# Mutating a minibinder against a gene transfer agent family protein

A lone methionine lies among the aliphatic and polar side chains of the binding site on this target, a gene transfer agent family protein from the Brucella/Ochrobactrum group. None of the binders was made or tested; structures and outcomes alike were computed.

Target sequence: MITAFIGDKERQLKIIPEHIAELEKLTTSAIGVLYTRVLNAAFSYGDLITIIRLGLIGGGTSEQEALHLTETYIKPRPIMQTLPIALDLMELVWSGEVLSDAPDNAADDEESLRAAINDALEQVAP

Starting binder sequence: SRLAFMLSLIARIKSGSKQDQSSPSVRESLEDYRVVLQKLVNHALKTGELDILKAVAEELASN

The two are predicted to dock like this:
């Protein structure tokens, strides 16, 4: 389950197993292909919207409200603002974890690289 | 490819950091790119993809 602020409040999102088949139909892609496309920024706009809409439904939002929320608050947003939601949803489907979690057993080299990357990103920011 | 996409995110972040950041929309745009890059870095950490992590760190350190 992930949370995102959409419209007037934070919403719960997840892709439930029943919606994996629907996602494959709507995107005309096997789930593994879609996952790879999202990671590689090779997704279609429709892929992005469908992932988020089905995520809202799986998280407890009605189908009618999920359509309204995506039409009103997701589609008008820049893709860089909505892509993180799709990335978290696809990773949750794929591995059961969200991408914001740090690995508990990261190797020393990996942890040093993560720290250096995070420090470098803060330096490039203001 | 994923690495190429990640390197393009870094290029956007570096270019935007040299712009006037007094505008809230410029700062918000830069944060959007950082969020996506961070998620892709976290994925590489979970999968042990050291080559990707090294390439990203090198690009961030370069000017």
């Amino acid at each position: 389950m992930i949370t995102a602020f959409i419209g007037d409040k934070e919403r719960q999102l997840k892709i439930i197993p029943e919606h994996i088949a629907e996602l494959e139909k709507l995107t005309t892609s096997a789930i593994g292909v879609l996952y790879t496309r999202v990671l590689n920024a090779a997704f279609s706009y429709g892929d992005l919207i469908t992932i988020i809409r089905l995520g809202l439904i799986g998280g407890g939002t009605s189908e009618q409200e999920a359509l309204h929320l995506t039409e009103t608050y997701i589609k008008p947003r820049p893709i860089m603002q909505t892509l993180p939601i799709a990335l978290d949803l696809m990773e949750l489907v794929w591995s059961g974890e969200v991408l914001s979690d740090a690995p508990d057993n990261a190797a020393d080299d990996e942890e040093s690289l993560r720290a250096a990357i995070n420090d470098a990103l803060e330096q490039v920011a203001p | 490819s994923r690495l190429a996409f990640m390197l393009s995110l870094i290029a956007r972040i570096k270019s935007g950091s040299k712009q006037d950041q007094s505008s809230p929309s410029v700062r918000e745009s830069l944060e959007d790119y950082r969020v996506v890059l961070q998620k892709l870095v976290n994925h590489a950490l979970k999968t042990g993809e050291l080559d990707i992590l090294k390439a990203v760190a090198e690009e961030l350190a370069s000017n």

The 63-residue binder had three helices. The first touched target L39, N40, A41 and L83. The second ran across that methionine, M80, and target P84, L87 and L99, forming salt bridges to target D88, E91 and E97. The third met target I117. Each trial mutated the best design so far, called the reference, and was compared with it.

Trial 1. With S to N at position 1 and H to L at position 43, predicted binding was preserved. Binder residue 1 still only grazed target N40, and leucine lay against target L39 and L99 as histidine had. Either side chain seemed able to cover these leucines, and the reference stayed.

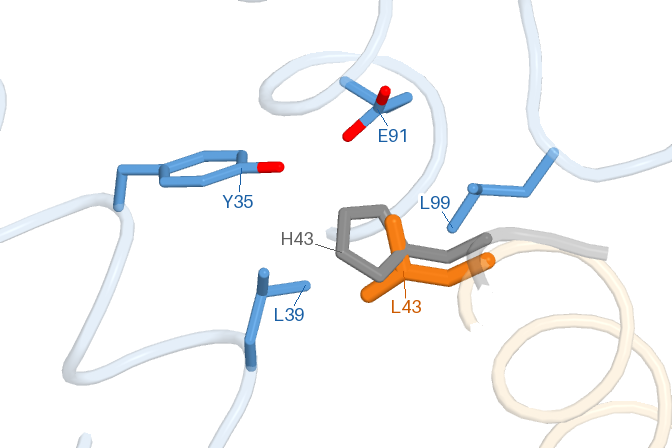
H to L at position 43, with the old side chain gray, the new one orange and target Y35, L39, E91 and L99 blue. Only one of the repeated predictions is pictured each time, with dashes for its possible hydrogen bonds; only those that persist from model to model count as bonds in the text.

Trial 2. The binder bearing V to F at position 41 and L to F at position 60 was predicted to engage the target less tightly than the reference. Binder F41 added target A120, and F60 spread over target E110, L113, R114 and I117. However, binder K14 came near the like-charged target R114, and binder K46 lost its salt bridge to target E97. These costs may have outweighed the extra packing, and neither mutation was kept.

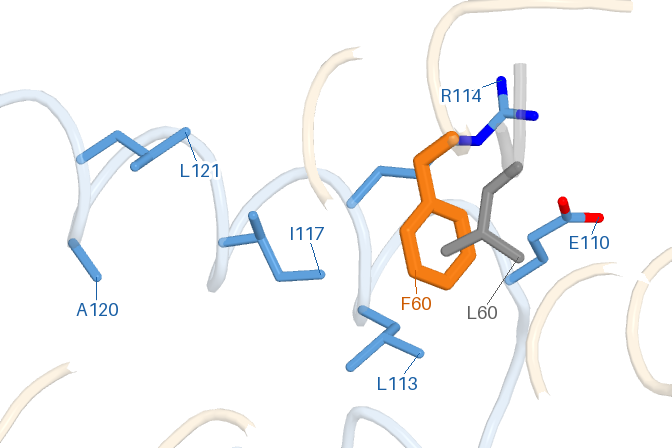
L to F at position 60, beside target E110, L113, R114 and I117.

Trial 3. The computed effect of S to W at position 17 and A to L at position 57 on binding was positive. Serine had lacked a steady partner, whereas tryptophan reached target V124, A125 and P126. Alanine had only brushed target I117, whereas leucine rested on both I117 and A116. Binder R34 also gained a salt bridge to target E122. Covering more nonpolar surface probably helped, and the pair entered the reference together.

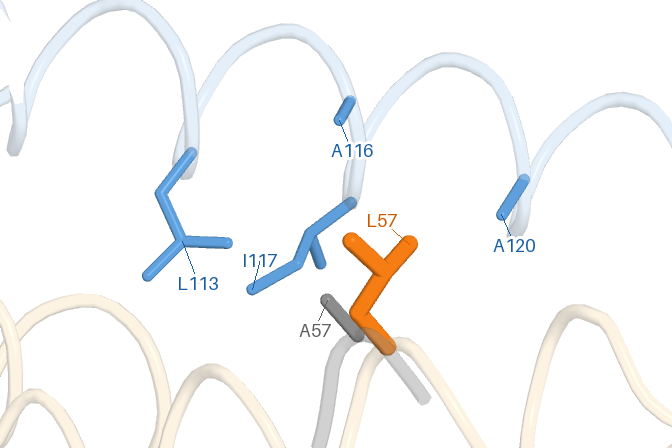
A to L at position 57, beside target L113, A116, I117 and A120.

Trial 4. In the screen, W to K at position 17 with L to K at position 45 was predicted to weaken binding greatly. Binder W17 had covered the target's last three residues, and L45 had lain against target E110 and R114. The variant could not be placed reliably and was discarded. Putting charges at two packing positions was a plausible cause.

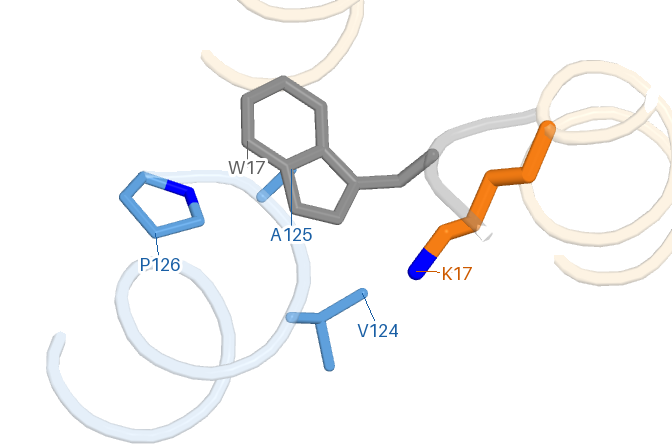
W to K at position 17, laid onto the earlier design's pose, beside target V124, A125 and P126.

Trial 5. The variant with R to P at position 34 and L to V at position 60 was expected to bind far less tightly than the reference. Binder R34 had contacted target L121 and E122, and L60 had touched target A120 and L121. No dependable complex emerged, so the reference stood. Proline may have disrupted the second helix, and valine offered less reach.

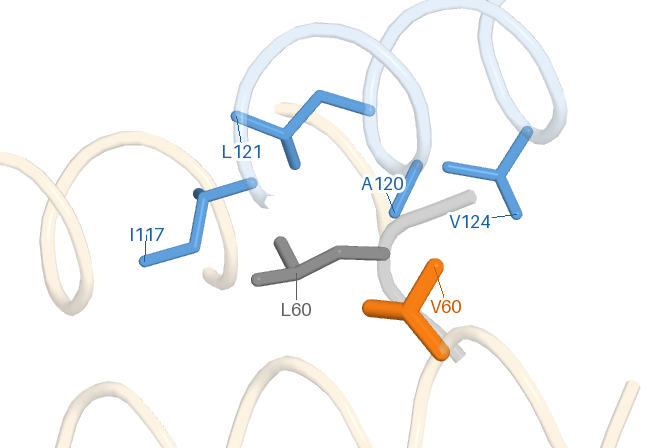
L to V at position 60, beside target I117, A120, L121 and V124.

Trial 6. When F to L at position 5 and L to M at position 57 were modeled, the complex was strongly destabilized. Binder F5 had rested on target A41 and L83, and L57 on target A116 and I117. The new contacts were too uncertain to read, and the variant was dropped. Both replacements were nonpolar, suggesting that shape mattered at one or both positions.

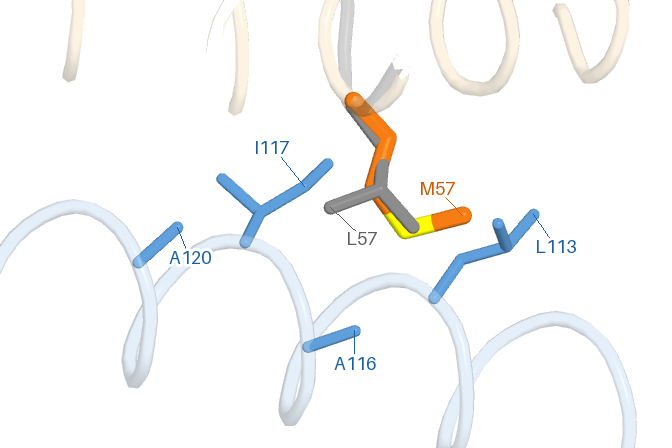
L to M at position 57, beside target L113, A116, I117 and A120.

Trial 7. With L to V at position 45 and L to H at position 60, predicted binding was sharply diminished. Valine gave up target E110 and R114 for a glancing touch on D109, while histidine let go of target A120 and L121. The binder shifted, and its W17 lost target A125 and P126. One or both leucines apparently helped seat the binder, and both were retained.

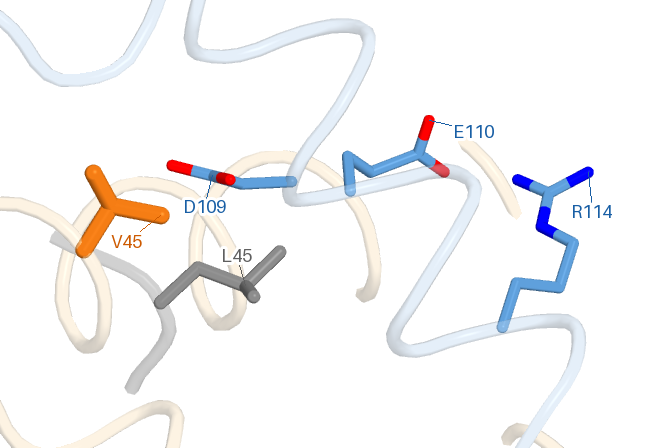
L to V at position 45, beside target D109, E110 and R114.

Trial 8. The binder bearing R to Y at position 2 and K to Y at position 14 was predicted to hold the target far less tightly than the reference. Binder R2 had contacted target L39 and N40, and K14 had touched target V124. Without a trustworthy pose, contacts could not explain the loss. Neither tyrosine was kept.

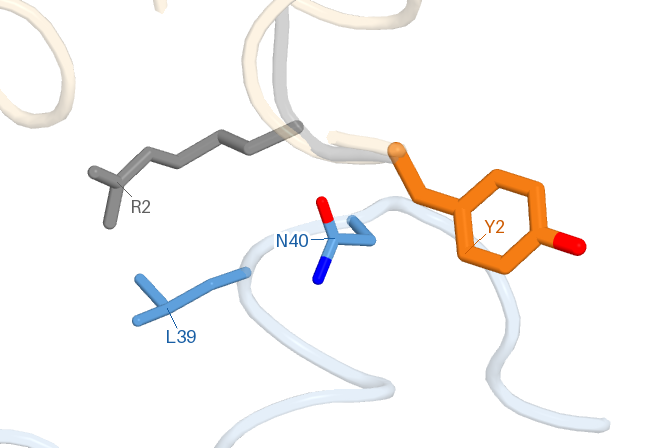
R to Y at position 2, beside target L39 and N40.

Trial 9. The computed effect of R to L at position 34 and K to F at position 46 on binding was neutral. Binder residue 34 lost its salt bridge to target E122, and residue 46 traded bridges to target E91 and E97 for ring contacts with E97, V98 and L99. Either those bridges contributed little or the new packing compensated. The reference was unchanged.

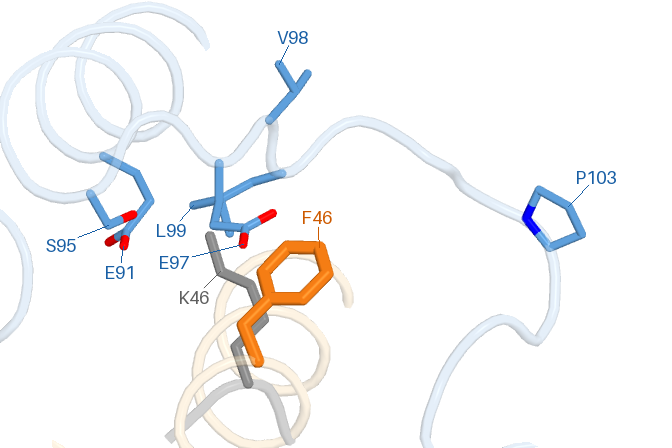
K to F at position 46, beside target E91, E97, V98 and L99.

Trial 10. In the screen, K to R at position 46 with G to H at position 48 was predicted to strengthen binding. Arginine kept the salt bridge to target E91, though not the one to E97. In the binder's loop, glycine had scarcely reached target E110, whereas histidine hydrogen-bonded to both E110 and N105. These polar links may have helped, but neither mutation was tried alone. Both joined the reference.

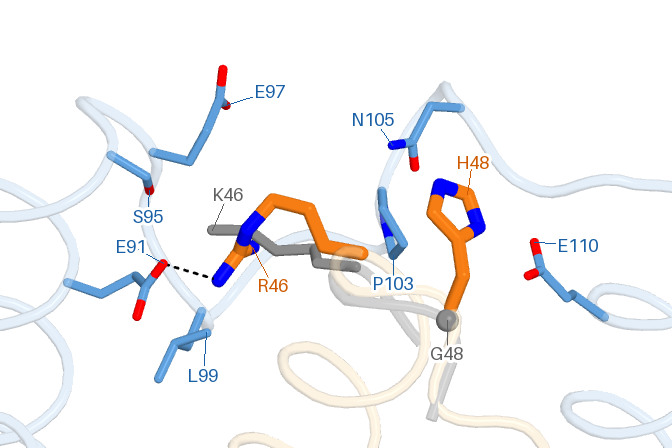
K to R at position 46 and G to H at position 48, beside target E91, E97, N105 and E110.

Trial 11. The variant with S to A at position 1 and R to I at position 2 was expected to bind about as tightly as the reference. Binder residue 1 remained peripheral. Isoleucine kept arginine's contact with target L39 and the backbone hydrogen bond to target N40, suggesting that charge was unnecessary here. The reference stayed.

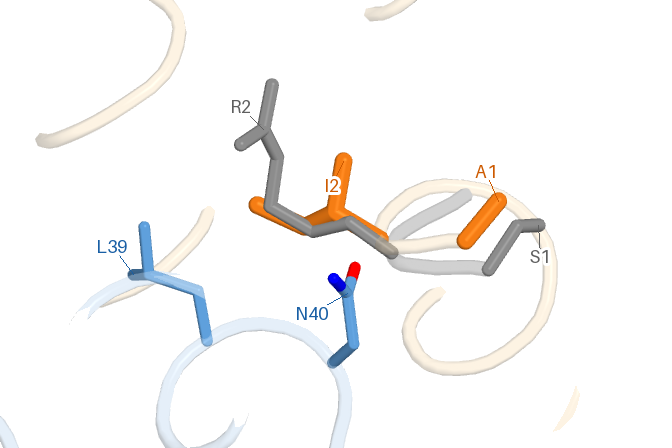
R to I at position 2 and S to A at position 1, beside target L39 and N40.

Trial 12. When I to Y at position 13 and K to Q at position 54 were modeled, the stability of the complex was essentially unaffected. Isoleucine had only skimmed target A125, while tyrosine settled against target L121 and V124. Glutamine, however, largely gave up lysine's contact with target L113. Gain and loss may have cancelled, and neither mutation was adopted.

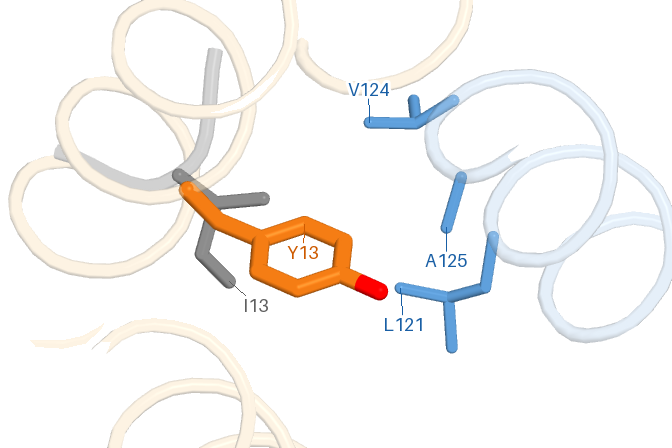
I to Y at position 13, beside target L121, V124 and A125.

Trial 13. With L to K at position 50, predicted binding was enhanced. Lysine lay against target E110, as leucine had, and added a salt bridge to target D109. Elsewhere, binder L9 gained contact with target M80. This single mutation earned the credit, probably because its positive tip suited the two adjacent acids, and the variant became the reference.

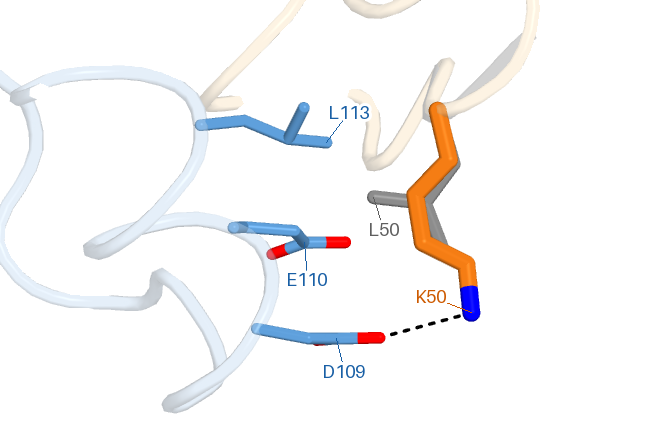
L to K at position 50, beside target D109, E110 and L113.

Trial 14. The binder bearing K to R at position 50 and L to W at position 53 was predicted to engage the target far less tightly than the reference. Arginine still paired with target D109 but no longer rested on E110. Tryptophan kept target L113 but exchanged I117 for E110, so its ring may have been too bulky for leucine's place. The pair was discarded.

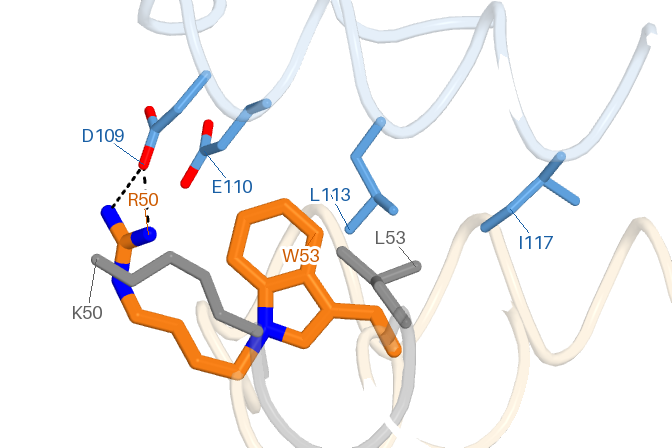
L to W at position 53 and K to R at position 50, beside target D109, E110, L113 and I117.

Trial 15. The computed effect of L to I at position 40 and L to F at position 53 on binding was strongly negative. Binder residue 40 made only faint contacts in either form. Phenylalanine held target I117 but lost L113, and the binder's second helix lost contacts with target M80, S100 and L121. A ring at 53 again seemed a poor fit, although isoleucine could have contributed. The reference stood.

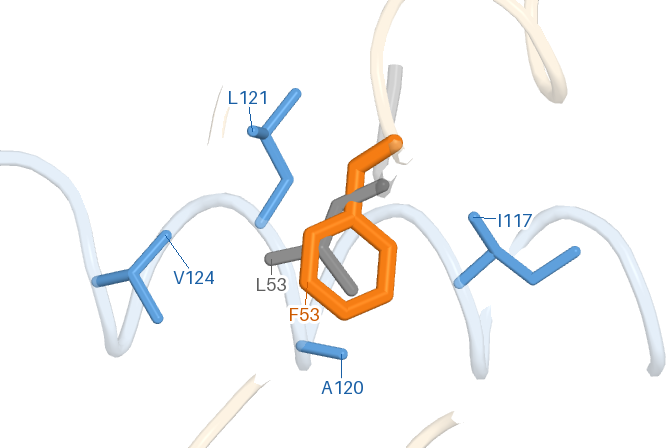
L to F at position 53, with the old binder laid onto the new pose, beside target I117, A120, L121 and V124.

Trial 16. In the screen, L to R at position 9 with K to R at position 50 was predicted to weaken binding greatly. Binder R9 still touched target M80 but brought a charge to that nonpolar side chain, while R50 again kept target D109 and lost E110. Either change could have been responsible, and neither was kept.

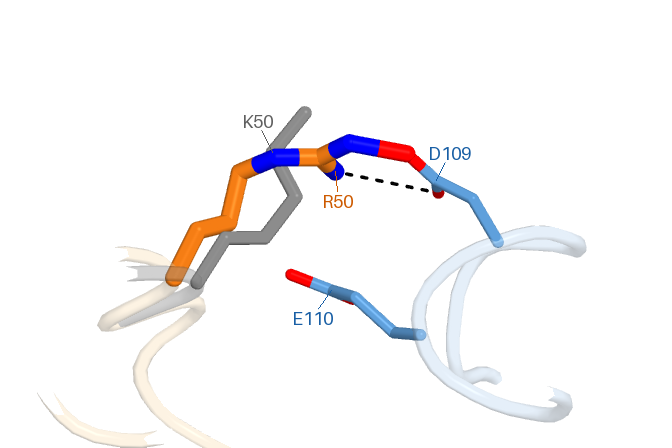
K to R at position 50, beside target D109 and E110.

Trial 17. The variant with W to A at position 17 and K to M at position 39 was expected to bind more tightly than the reference. Alanine retained only target A125, which binder L30 now touched too. Methionine lost lysine's salt bridge to target D88 and hydrogen bond to S100, yet still lay against target P84, L87, D88 and L99. This mostly nonpolar patch may have preferred an uncharged chain, though the two effects were not separated. Both mutations were carried forward.

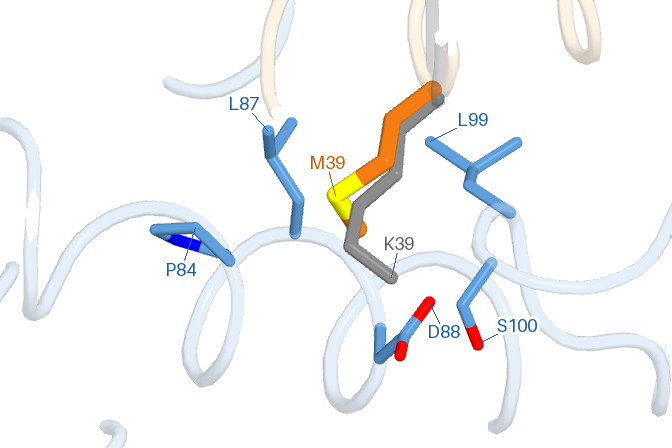
K to M at position 39, beside target P84, L87, D88, L99 and S100.

Trial 18. When L to H at position 53 was modeled, the complex was strongly destabilized. Histidine touched target L113 and I117 just as leucine had, so its partners alone did not explain the result. A polar ring probably matched these aliphatic side chains poorly in shape and chemistry. Leucine stayed.

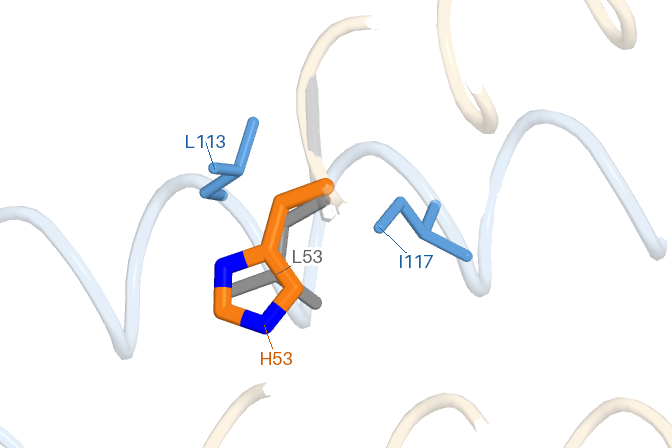
L to H at position 53, beside target L113 and I117.

Trial 19. With E to D at position 28, predicted binding was preserved. Glutamate had only grazed target R77 and Q81, and the shorter aspartate made no lasting contact. There was apparently little to lose, and the reference remained.

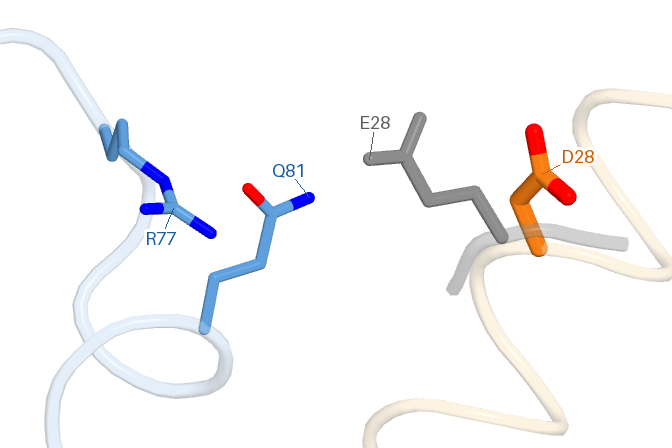
E to D at position 28, beside target R77 and Q81.

The best design came from trial 17. It differed from the start by A17, M39, R46, H48, K50 and L57, and was predicted to bind far better, with a confidently modeled interface.

Final binder sequence: SRLAFMLSLIARIKSGAKQDQSSPSVRESLEDYRVVLQMLVNHALRTHEKDILKAVLEELASN

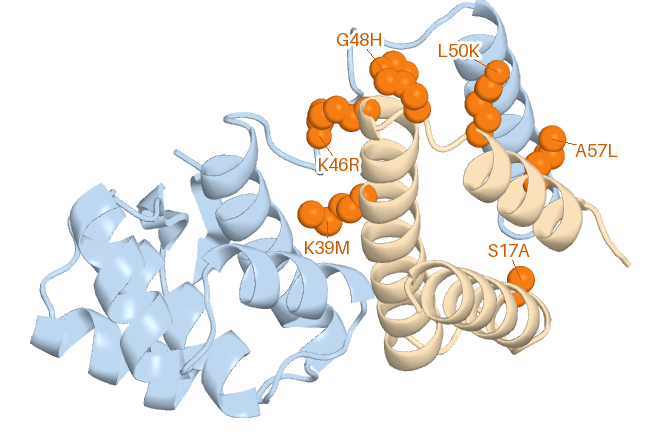
The final complex, with the target pale blue, the binder pale orange and side chains that differ from the start as orange spheres.

Overall, the predictions favored nonpolar coverage of two target surfaces. Binder F5, L9, Y33, V35, V36 and M39 covered the patch around target M80, L83, P84 and L87, while leucines at binder positions 53, 57 and 60 followed the target helix from L113 to L121. The target's acidic stretch suited positive or hydrogen-bonding side chains: binder R46 at target E91, H48 at target N105 and E110, and K50 at target D109. Single mutations gave the clearest support to lysine at 50 and leucine at 53. Binder positions 1, 28 and 43 tolerated the changes tried, and 17 did not require a large ring.

The predictions argued against histidine at binder position 53 and, on evidence from paired mutations only, against other rings there, proline at 34, arginine at 9 or 50, and replacing the leucines at 45 and 60. They favored side chains whose shape and polarity matched the local surface over added bulk alone.